Scientist: How does a binder grip exposed strands where a tryptophan and histidines lie among positively charged side chains? The target is homogentisate 1,2-dioxygenase from an unclassified Novosphingobium, possibly a single domain.

The target sequence is: MIAIRTAALALLCQFTTPAYAQSAPECPPSPSDALWPQGAPRAADGTLTLGTPAQIGLTPDGKGKHKGGGSITVTAPGTYEFALGSAAWIDVAKDGVVLTSTSHGHGPACAGIRKIVGFALQPGTYDVRLSRSDSDTVQVMASLSR

The starting 71-residue minibinder is: MSEIERKAKELKMLIENPEQYGNKEEIRRRIENYILALHRRLEEAREFLDEDLVEEVFEIIEKGEDLLDQL

This is the structural model for those sequences.
């Protein structure tokens, strides 16, 4: 009887990691990666809470885009950063006066962040206005920058 | 022409031929600088600007942001 050796070429051992699809080199983790949850809850009244991601519902603007807004109350002076999860224009206003942003940063898109717009705010309640969105919702998170 | 029109045209030219402006890092920096300047100008003055110009500037900014996604 001849012993059959199955060269299990196998091997199996394969696998395989798609090296070029690894999330590390092309999308460095940002401090806010863990703050951008899957399916952030809808902010029912549009109230944003500092440090908490939320979805803002938007309505058609009659020109093929969507608009809407919410509010935020801040208690400390500083630079506040508004991270957006998709393309939209953001304005921050108080008492009908639109504020001038202090910074504009992009992405990283692979972390689910389209852009970050900064504003110097004093304590108070601000309107947050979103416009020019292709989607009827935008994920937004406000945070205090140091 | 006004400063906002000039900056918008400069950003548009950059978007149309980005490789003429340097490597990816240089292109990114230039786009971000243009977008910040245009963004602030719209915040300060869009209610006093021609509506067609404002729309054009918004569109150019959006295209610049789209290009940043690719870099």
């Amino acid at each position: 009887m001849i012993a059959i050796r199955t060269a299990a070429l196998a091997l199996l051992c394969q696998f395989t990691t798609p090296a070029y699809a690894q999330s590390a080199p092309e999308c460095p983790p940002s401090p806010s990666d863990a703050l951008w949850p899957q399916g952030a809850p809808r902010a029912a009244d549009g109230t944003l809470t500092l440090g908490t991601p939320a979805q803002i519902g938007l309505t058609p603007d009659g020109k093929g885009k969507h608009k809407g807004g919410g509010s935020i109350t801040v208690t400390a002076p500083g630079t506040y950063e508004f991270a957006l999860g998709s393309a939209a224009w953001i304005d921050v206003a108080k008492d009908g006066v639109v504020l001038t942003s202090t910074s504009h940063g992009h992405g990283p898109a692979c972390a689910g962040i389209r852009k970050i717009v900064g504003f110097a705010l004093q304590p108070g309640t601000y309107d947050v206005r979103l416009s020019r969105s292709d989607s009827d919702t935008v994920q937004v998170m406000a945070s205090l920058s140091r | 022409m006004s400063e906002i029109e000039r900056k918008a045209k400069e950003l548009k030219m950059l978007i149309e031929n980005p490789e003429q402006y340097g490597n990816k890092e240089e292109i990114r920096r230039r786009i971000e600088n243009y977008i910040l300047a245009l963004h602030r100008r719209l915040e300060e003055a869009r209610e006093f600007l021609d509506e067609d110009l404002v729309e054009e500037v918004f569109e150019i900014i959006e295209k610049g942001e789209d290009l940043l996604d690719q870099l």

Colleague: It has to cover rings and complement charges, here using helices 2 and 3. All structures come from modelling, and their effects on binding are calculated, not measured. Substitutions are always in the binder, and residues numbered above 71 are the target's.

Scientist: The first step is Glu32Leu with Arg40Gln, in helix 2. Glu32 only grazes His106, while Arg40 rests against Thr100 and hydrogen-bonds to the Ser101 backbone. What happens?

Colleague: Predicted affinity increases, so this becomes the template, the design that subsequent substitutions build on. Leu32 lies against His104 and Gly105, and Gln40 preserves the arginine's contacts. Leucine probably covers this strand better than a carboxylate, though either substitution could contribute.

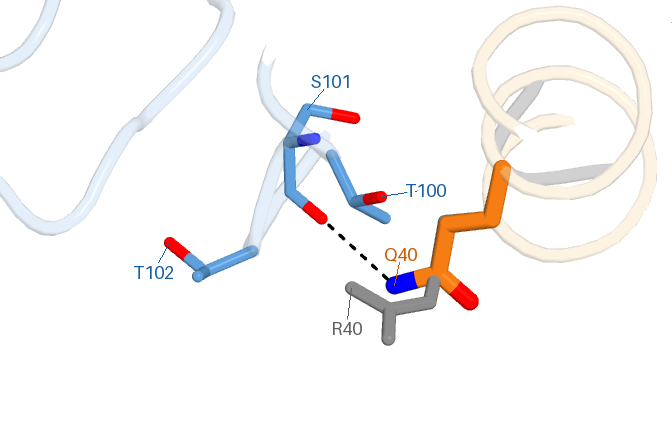
Arg40Gln near Thr100, Ser101 and Thr102, with the old side chain gray, the new one orange and target residues blue. Throughout, dashed lines are the polar contacts of just the one model drawn; only those that persist from model to model count as bonds in the text.

Scientist: What about Phe58Ser with Glu65Leu, in helix 3? Phe58 touches Trp89 and Arg132; Glu65 hydrogen-bonds to His104 and forms salt bridges with Arg114 and Lys115.

Colleague: The calculation strongly disfavors the pair and finds no reliable bound arrangement. Losing aromatic cover and charge pairing together is a plausible cause.

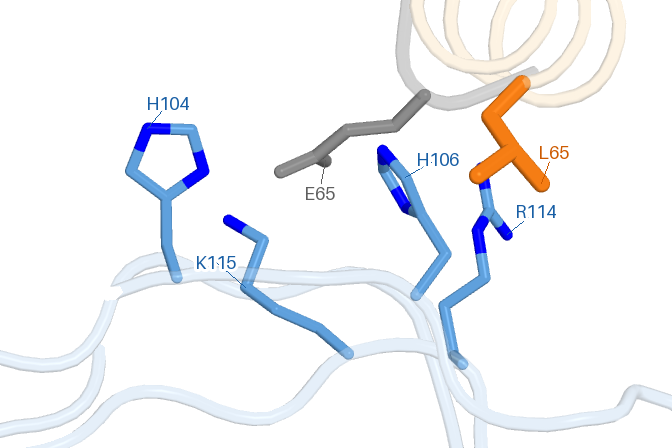
Glu65Leu beside target His104, His106, Arg114 and Lys115.

Scientist: And Leu68Val with Asp69Asn? At the end of helix 3, Leu68 touches His106, while Asp69 hydrogen-bonds to it and pairs with Arg114.

Colleague: Predicted affinity is essentially unchanged, and the template stays. Val68 still reaches His106, and Asn69 trades the aspartate's contacts for a hydrogen bond to the Arg114 backbone. Binder Arg28 now engages His106, perhaps compensating.

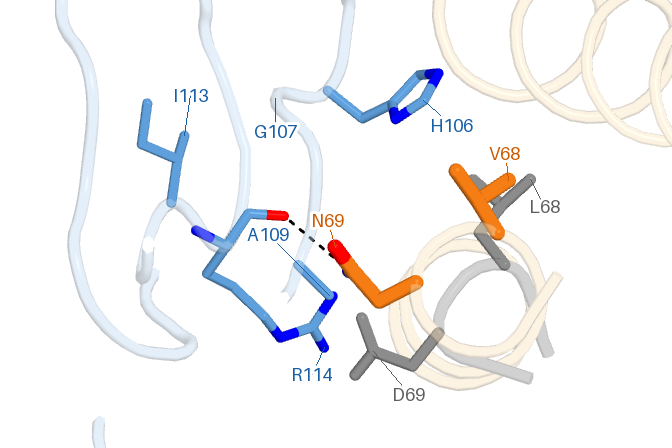
Leu68Val and Asp69Asn near target His106 and Arg114.

Scientist: His39Asp and Phe58Val both alter residues touching Trp89, with Phe58 also meeting Arg132. How do they fare?

Colleague: They come out about level in the prediction and are not kept. Val58 retains both partners, and Asp39 touches Trp89 and hydrogen-bonds to His104, but binder Arg46 loses its salt bridge to Asp91. Gains and losses may cancel.

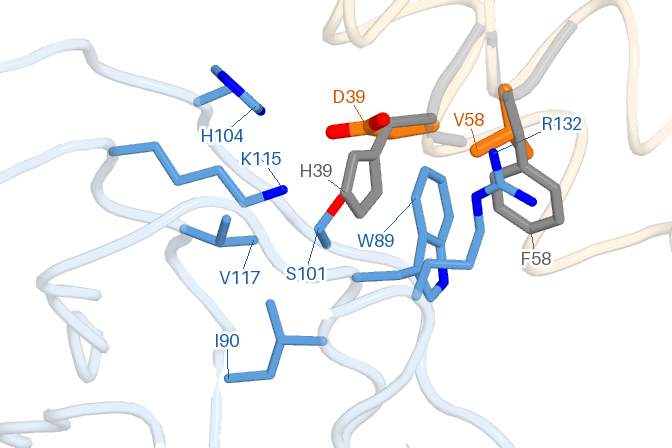
His39Asp and Phe58Val around target Trp89, His104 and Arg132.

Scientist: Leu42 in helix 2 also contacts Trp89, and Asp66 in helix 3 pairs with Arg114. What do Leu42Gly and Asp66Asn do?

Colleague: That variant is expected to be a much weaker binder. Gly42 makes no lasting contact, and Asn66 holds Arg114 by a hydrogen bond instead. Glycine probably uncovers the tryptophan and loosens the helix, while the lost charge may add to the cost.

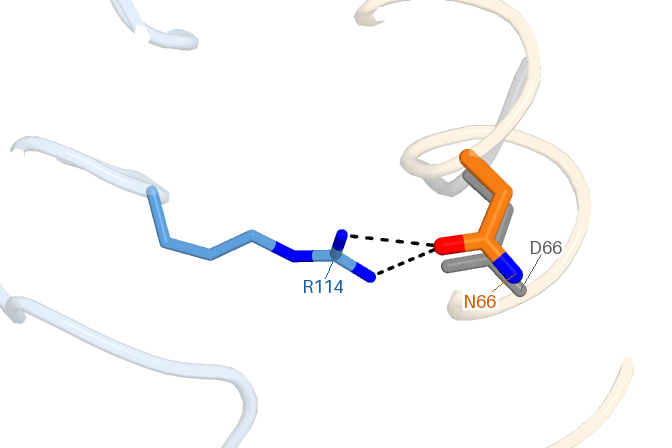
Asp66Asn beside target Arg114.

Scientist: Suppose we combine Glu55Phe and Glu65Lys? In helix 3, Glu55 pairs with Arg132, and Glu65 with Arg114 and Lys115.

Colleague: Predicted affinity decreases sharply, and the binder has no dependable placement. Lysine likely repels the basic residues that glutamate attracted, though the acid facing Arg132 disappears too.

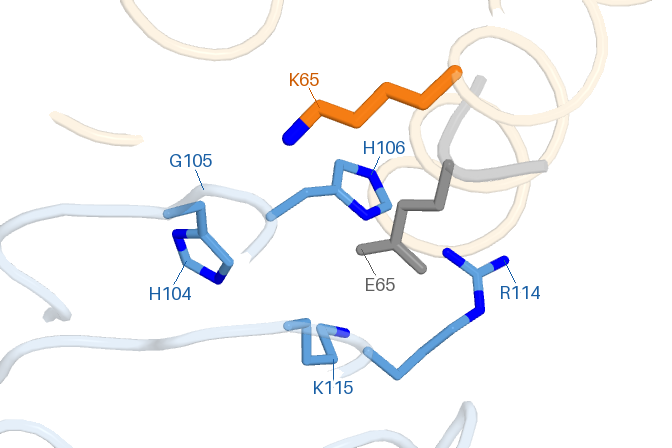
Glu65Lys among target His104, His106, Arg114 and Lys115.

Scientist: How about Leu32Tyr with Glu55Asp? Leu32 covers His104 and Gly105, and Glu55 bridges to Arg132.

Colleague: They come out far behind in the prediction. Asp55 keeps Arg132 and adds target Lys63, but Tyr32 shifts to Gly105 and His106, and binder Glu65 loses its hydrogen bond to His104. The bulky ring may disturb the fit along this strand.

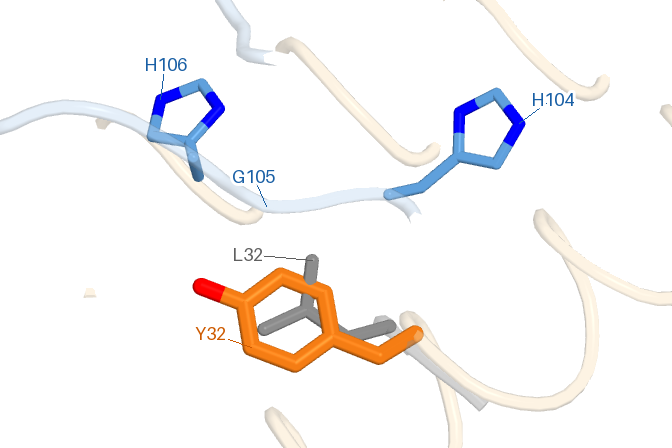
Leu32Tyr alongside target His104, Gly105 and His106.

Scientist: Then Glu43Gln with Glu51Gln? Glu43 in helix 2 touches Thr100 and hydrogen-bonds to Ser101, close to the like charge of Asp91. Glu51 in helix 3 pairs with target Lys63.

Colleague: This step is disfavored by the calculation. Gln43 keeps the packing and hydrogen bonds, whereas Gln51 lets go of the target and binder Glu44 leaves Thr100. Any relief of repulsion apparently fails to repay those losses.

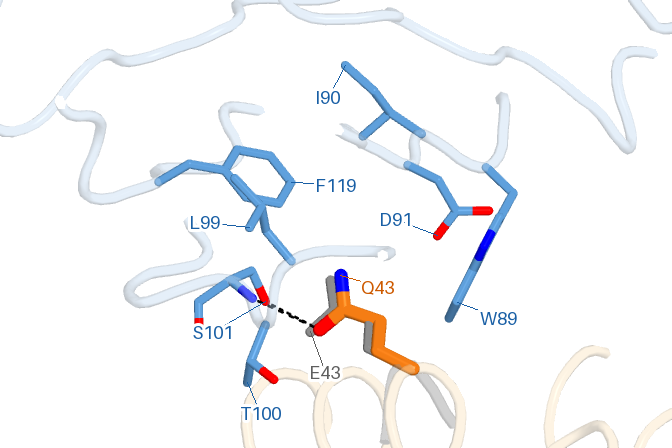
Glu43Gln near target Asp91, Thr100 and Ser101.

Scientist: What follows from Glu51Leu and Glu65Asn, replacing the acid paired with target Lys63 and the one holding His104, Arg114 and Lys115?

Colleague: A large decrease in predicted affinity, with no trustworthy docked position. Each variant replacing Glu65 has this result, suggesting that its charge matters, although it never changes alone.

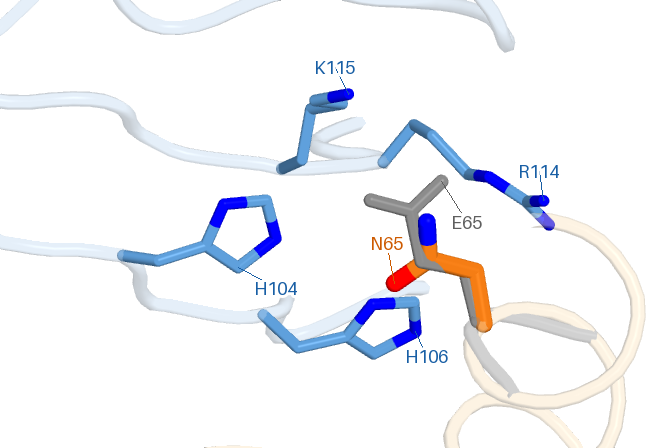
Glu65Asn, overlaid on the template's pose, near target His104, His106, Arg114 and Lys115.

Scientist: Take Leu32Gln with Leu42Ile. Leu32 lies on His104 and Gly105, and Leu42 on Trp89.

Colleague: A weaker binder is expected. Gln32 only brushes Gly105 and His106. Ile42 still meets Trp89, but binder Ile61 no longer does. A polar residue at 32 may pack less well, and isoleucine's branching may shift the helices.

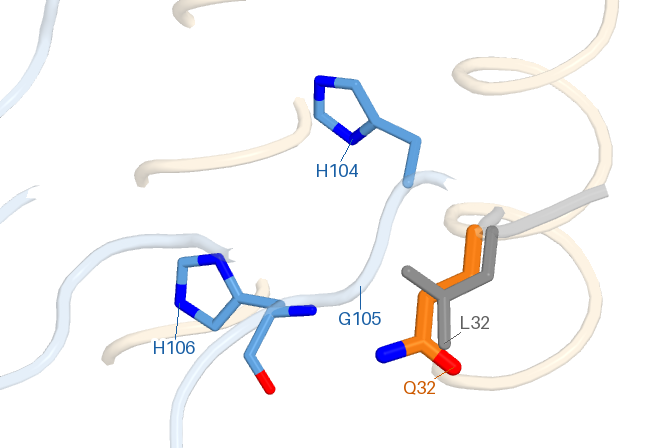
Leu32Gln next to target His104, Gly105 and His106.

Scientist: And His39Leu with Glu44Leu, where helix 2 touches Trp89 and Thr100, respectively?

Colleague: The prediction puts them far behind. Leu39 contacts Trp89 and His104, but Leu44 has no stable partner. Binder Leu32 comes off His104 and Gly105, and Ile35 off His104, so the added hydrophobic surface seems to displace existing packing.

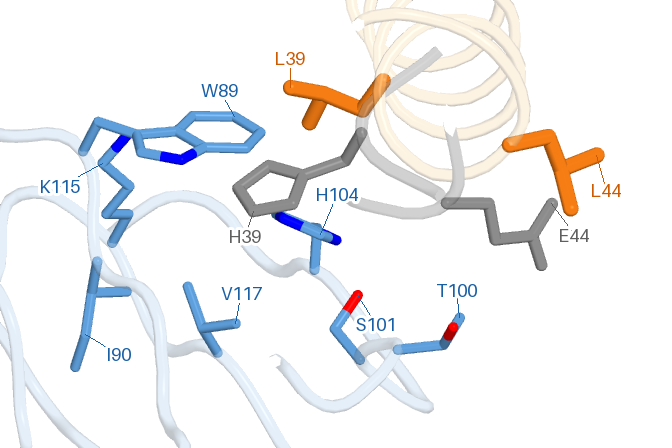
His39Leu and Glu44Leu with target Trp89, Thr100 and His104.

Scientist: What of Phe58Leu with Leu68Val? Phe58 sits against Trp89 and Arg132, and Leu68 against His106.

Colleague: Predicted affinity decreases. Both smaller residues keep their partners, so the local contacts don't explain it. The cost may be indirect, since binder Leu32 loses its packing and Arg46 its salt bridge.

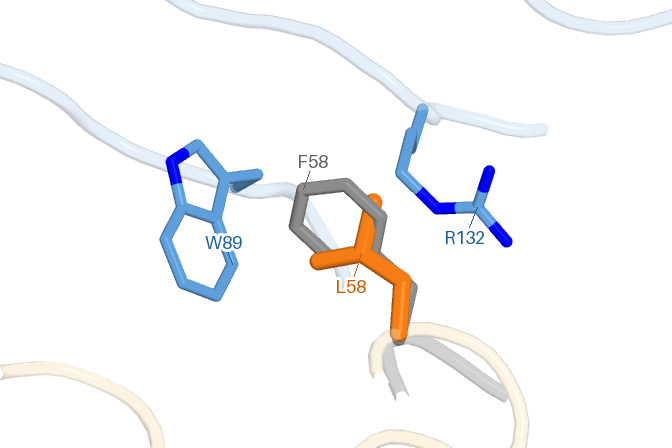
Phe58Leu beside target Trp89 and Arg132.

Scientist: Consider Leu36Phe with Glu43Trp, in helix 2. Leu36 touches Ser103 and His104, and Glu43 hydrogen-bonds to the side chain and backbone of Ser101.

Colleague: They are heavily disfavored by the calculation. Phe36 moves to Thr102 and Ser103, while Trp43 lies on Val98 and Thr100 without the Ser101 bonds. Large rings probably cannot replace that close polar fit.

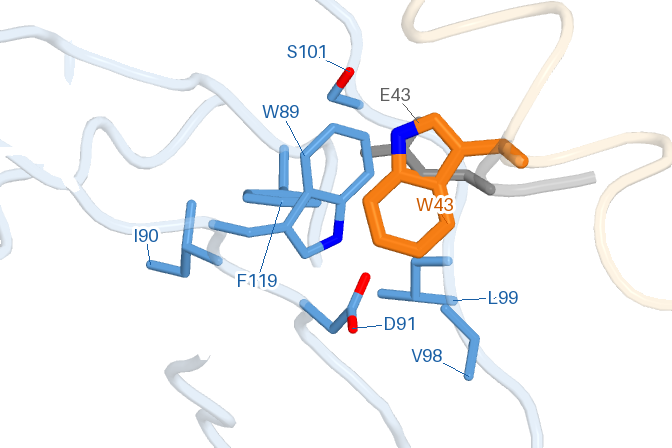
Glu43Trp near target Asp91, Val98 and Ser101.

Scientist: How do His39Arg and Arg46Leu fare? In helix 2, His39 touches Trp89 and Arg46 pairs with Asp91.

Colleague: They come out ahead in the prediction, and both enter the template. Arg39 lies against Trp89 and Val117 and hydrogen-bonds to the Ile90 backbone, despite the nearby positive Lys115. Leu46 has no persistent contact. Arginine's reach plausibly outweighs the lost salt bridge, though the substitutions' effects cannot be separated.

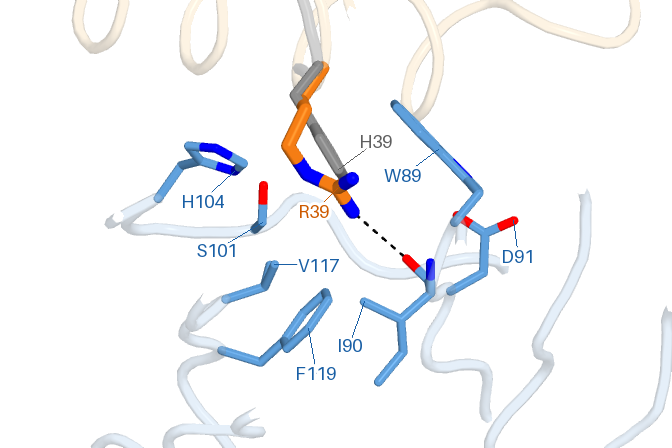
His39Arg among target Trp89, Ile90 and Val117.

Scientist: From that template, what about Glu43Gln with Glu44Arg? Glu43 now contacts Val98, Thr100 and Ser101, and Glu44 touches Thr100.

Colleague: Predicted affinity decreases greatly. Gln43 keeps its hydrogen bonds but packs only against Thr100, which Arg44 hardly reaches. Looser packing may be responsible, along with a more positive binder facing a basic site.

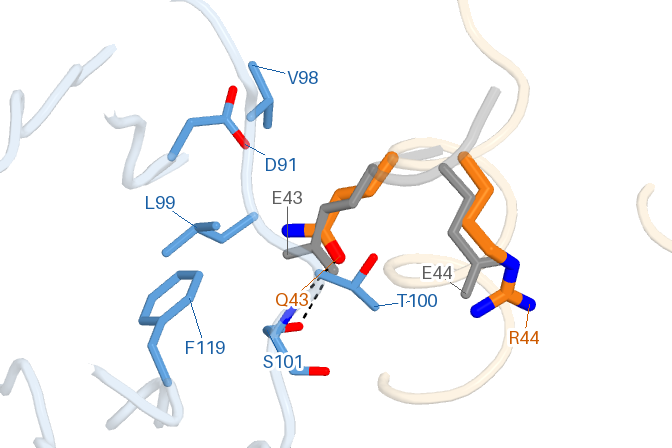
Glu43Gln and Glu44Arg near target Val98, Thr100 and Ser101.

Scientist: And Glu55Pro with Leu68Gln? Glu55 bridges to Arg132, and Leu68 rests on His106.

Colleague: This is expected to be a far weaker binder. Gln68 still touches His106, but Pro55 makes no sustained contact. Proline removes the salt bridge and, lacking a backbone amide hydrogen, may distort helix 3.

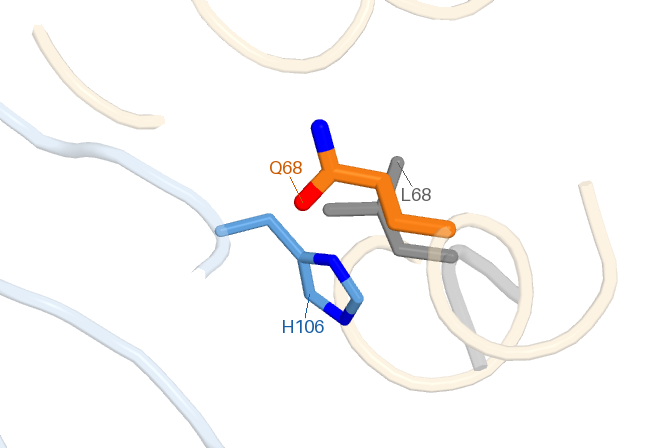
Leu68Gln beside target His106.

Scientist: Which design is best overall?

Colleague: The template carrying Glu32Leu, His39Arg, Arg40Gln and Arg46Leu, which the calculation favors over the start and models with a confident interface.

Its sequence is: MSEIERKAKELKMLIENPEQYGNKEEIRRRILNYILALRQRLEEALEFLDEDLVEEVFEIIEKGEDLLDQL

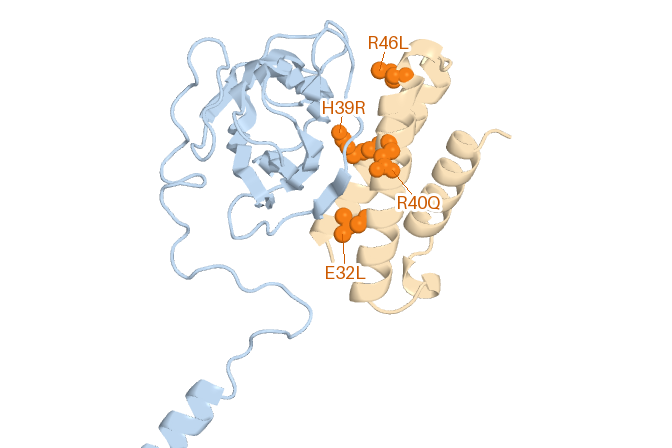
The final complex, with the target pale blue, the binder pale orange and side chains that differ from the start as orange spheres.

Scientist: So what does this target want from a binder?

Colleague: Paired substitutions leave individual roles uncertain, but the predictions favor hydrophobic cover for Trp89 from Leu42, Phe58 and Ile61, with Arg39 reaching the neighboring backbone. They favor aliphatic side chains at 32, 35 and 36 along Ser103 to Gly105, and hydrogen bonding to Ser101 from Gln40 and Glu43. On helix 3 they favor acids: Glu55 and Glu62 facing Arg132, Asp66 facing Arg114, and especially Glu65 by Arg114 and Lys115. The salt bridges from positions 46 and 69 appear replaceable. They weigh against designs that remove Glu65, put glycine at 42 or proline at 55, or bring large rings to 32, 36 and 43.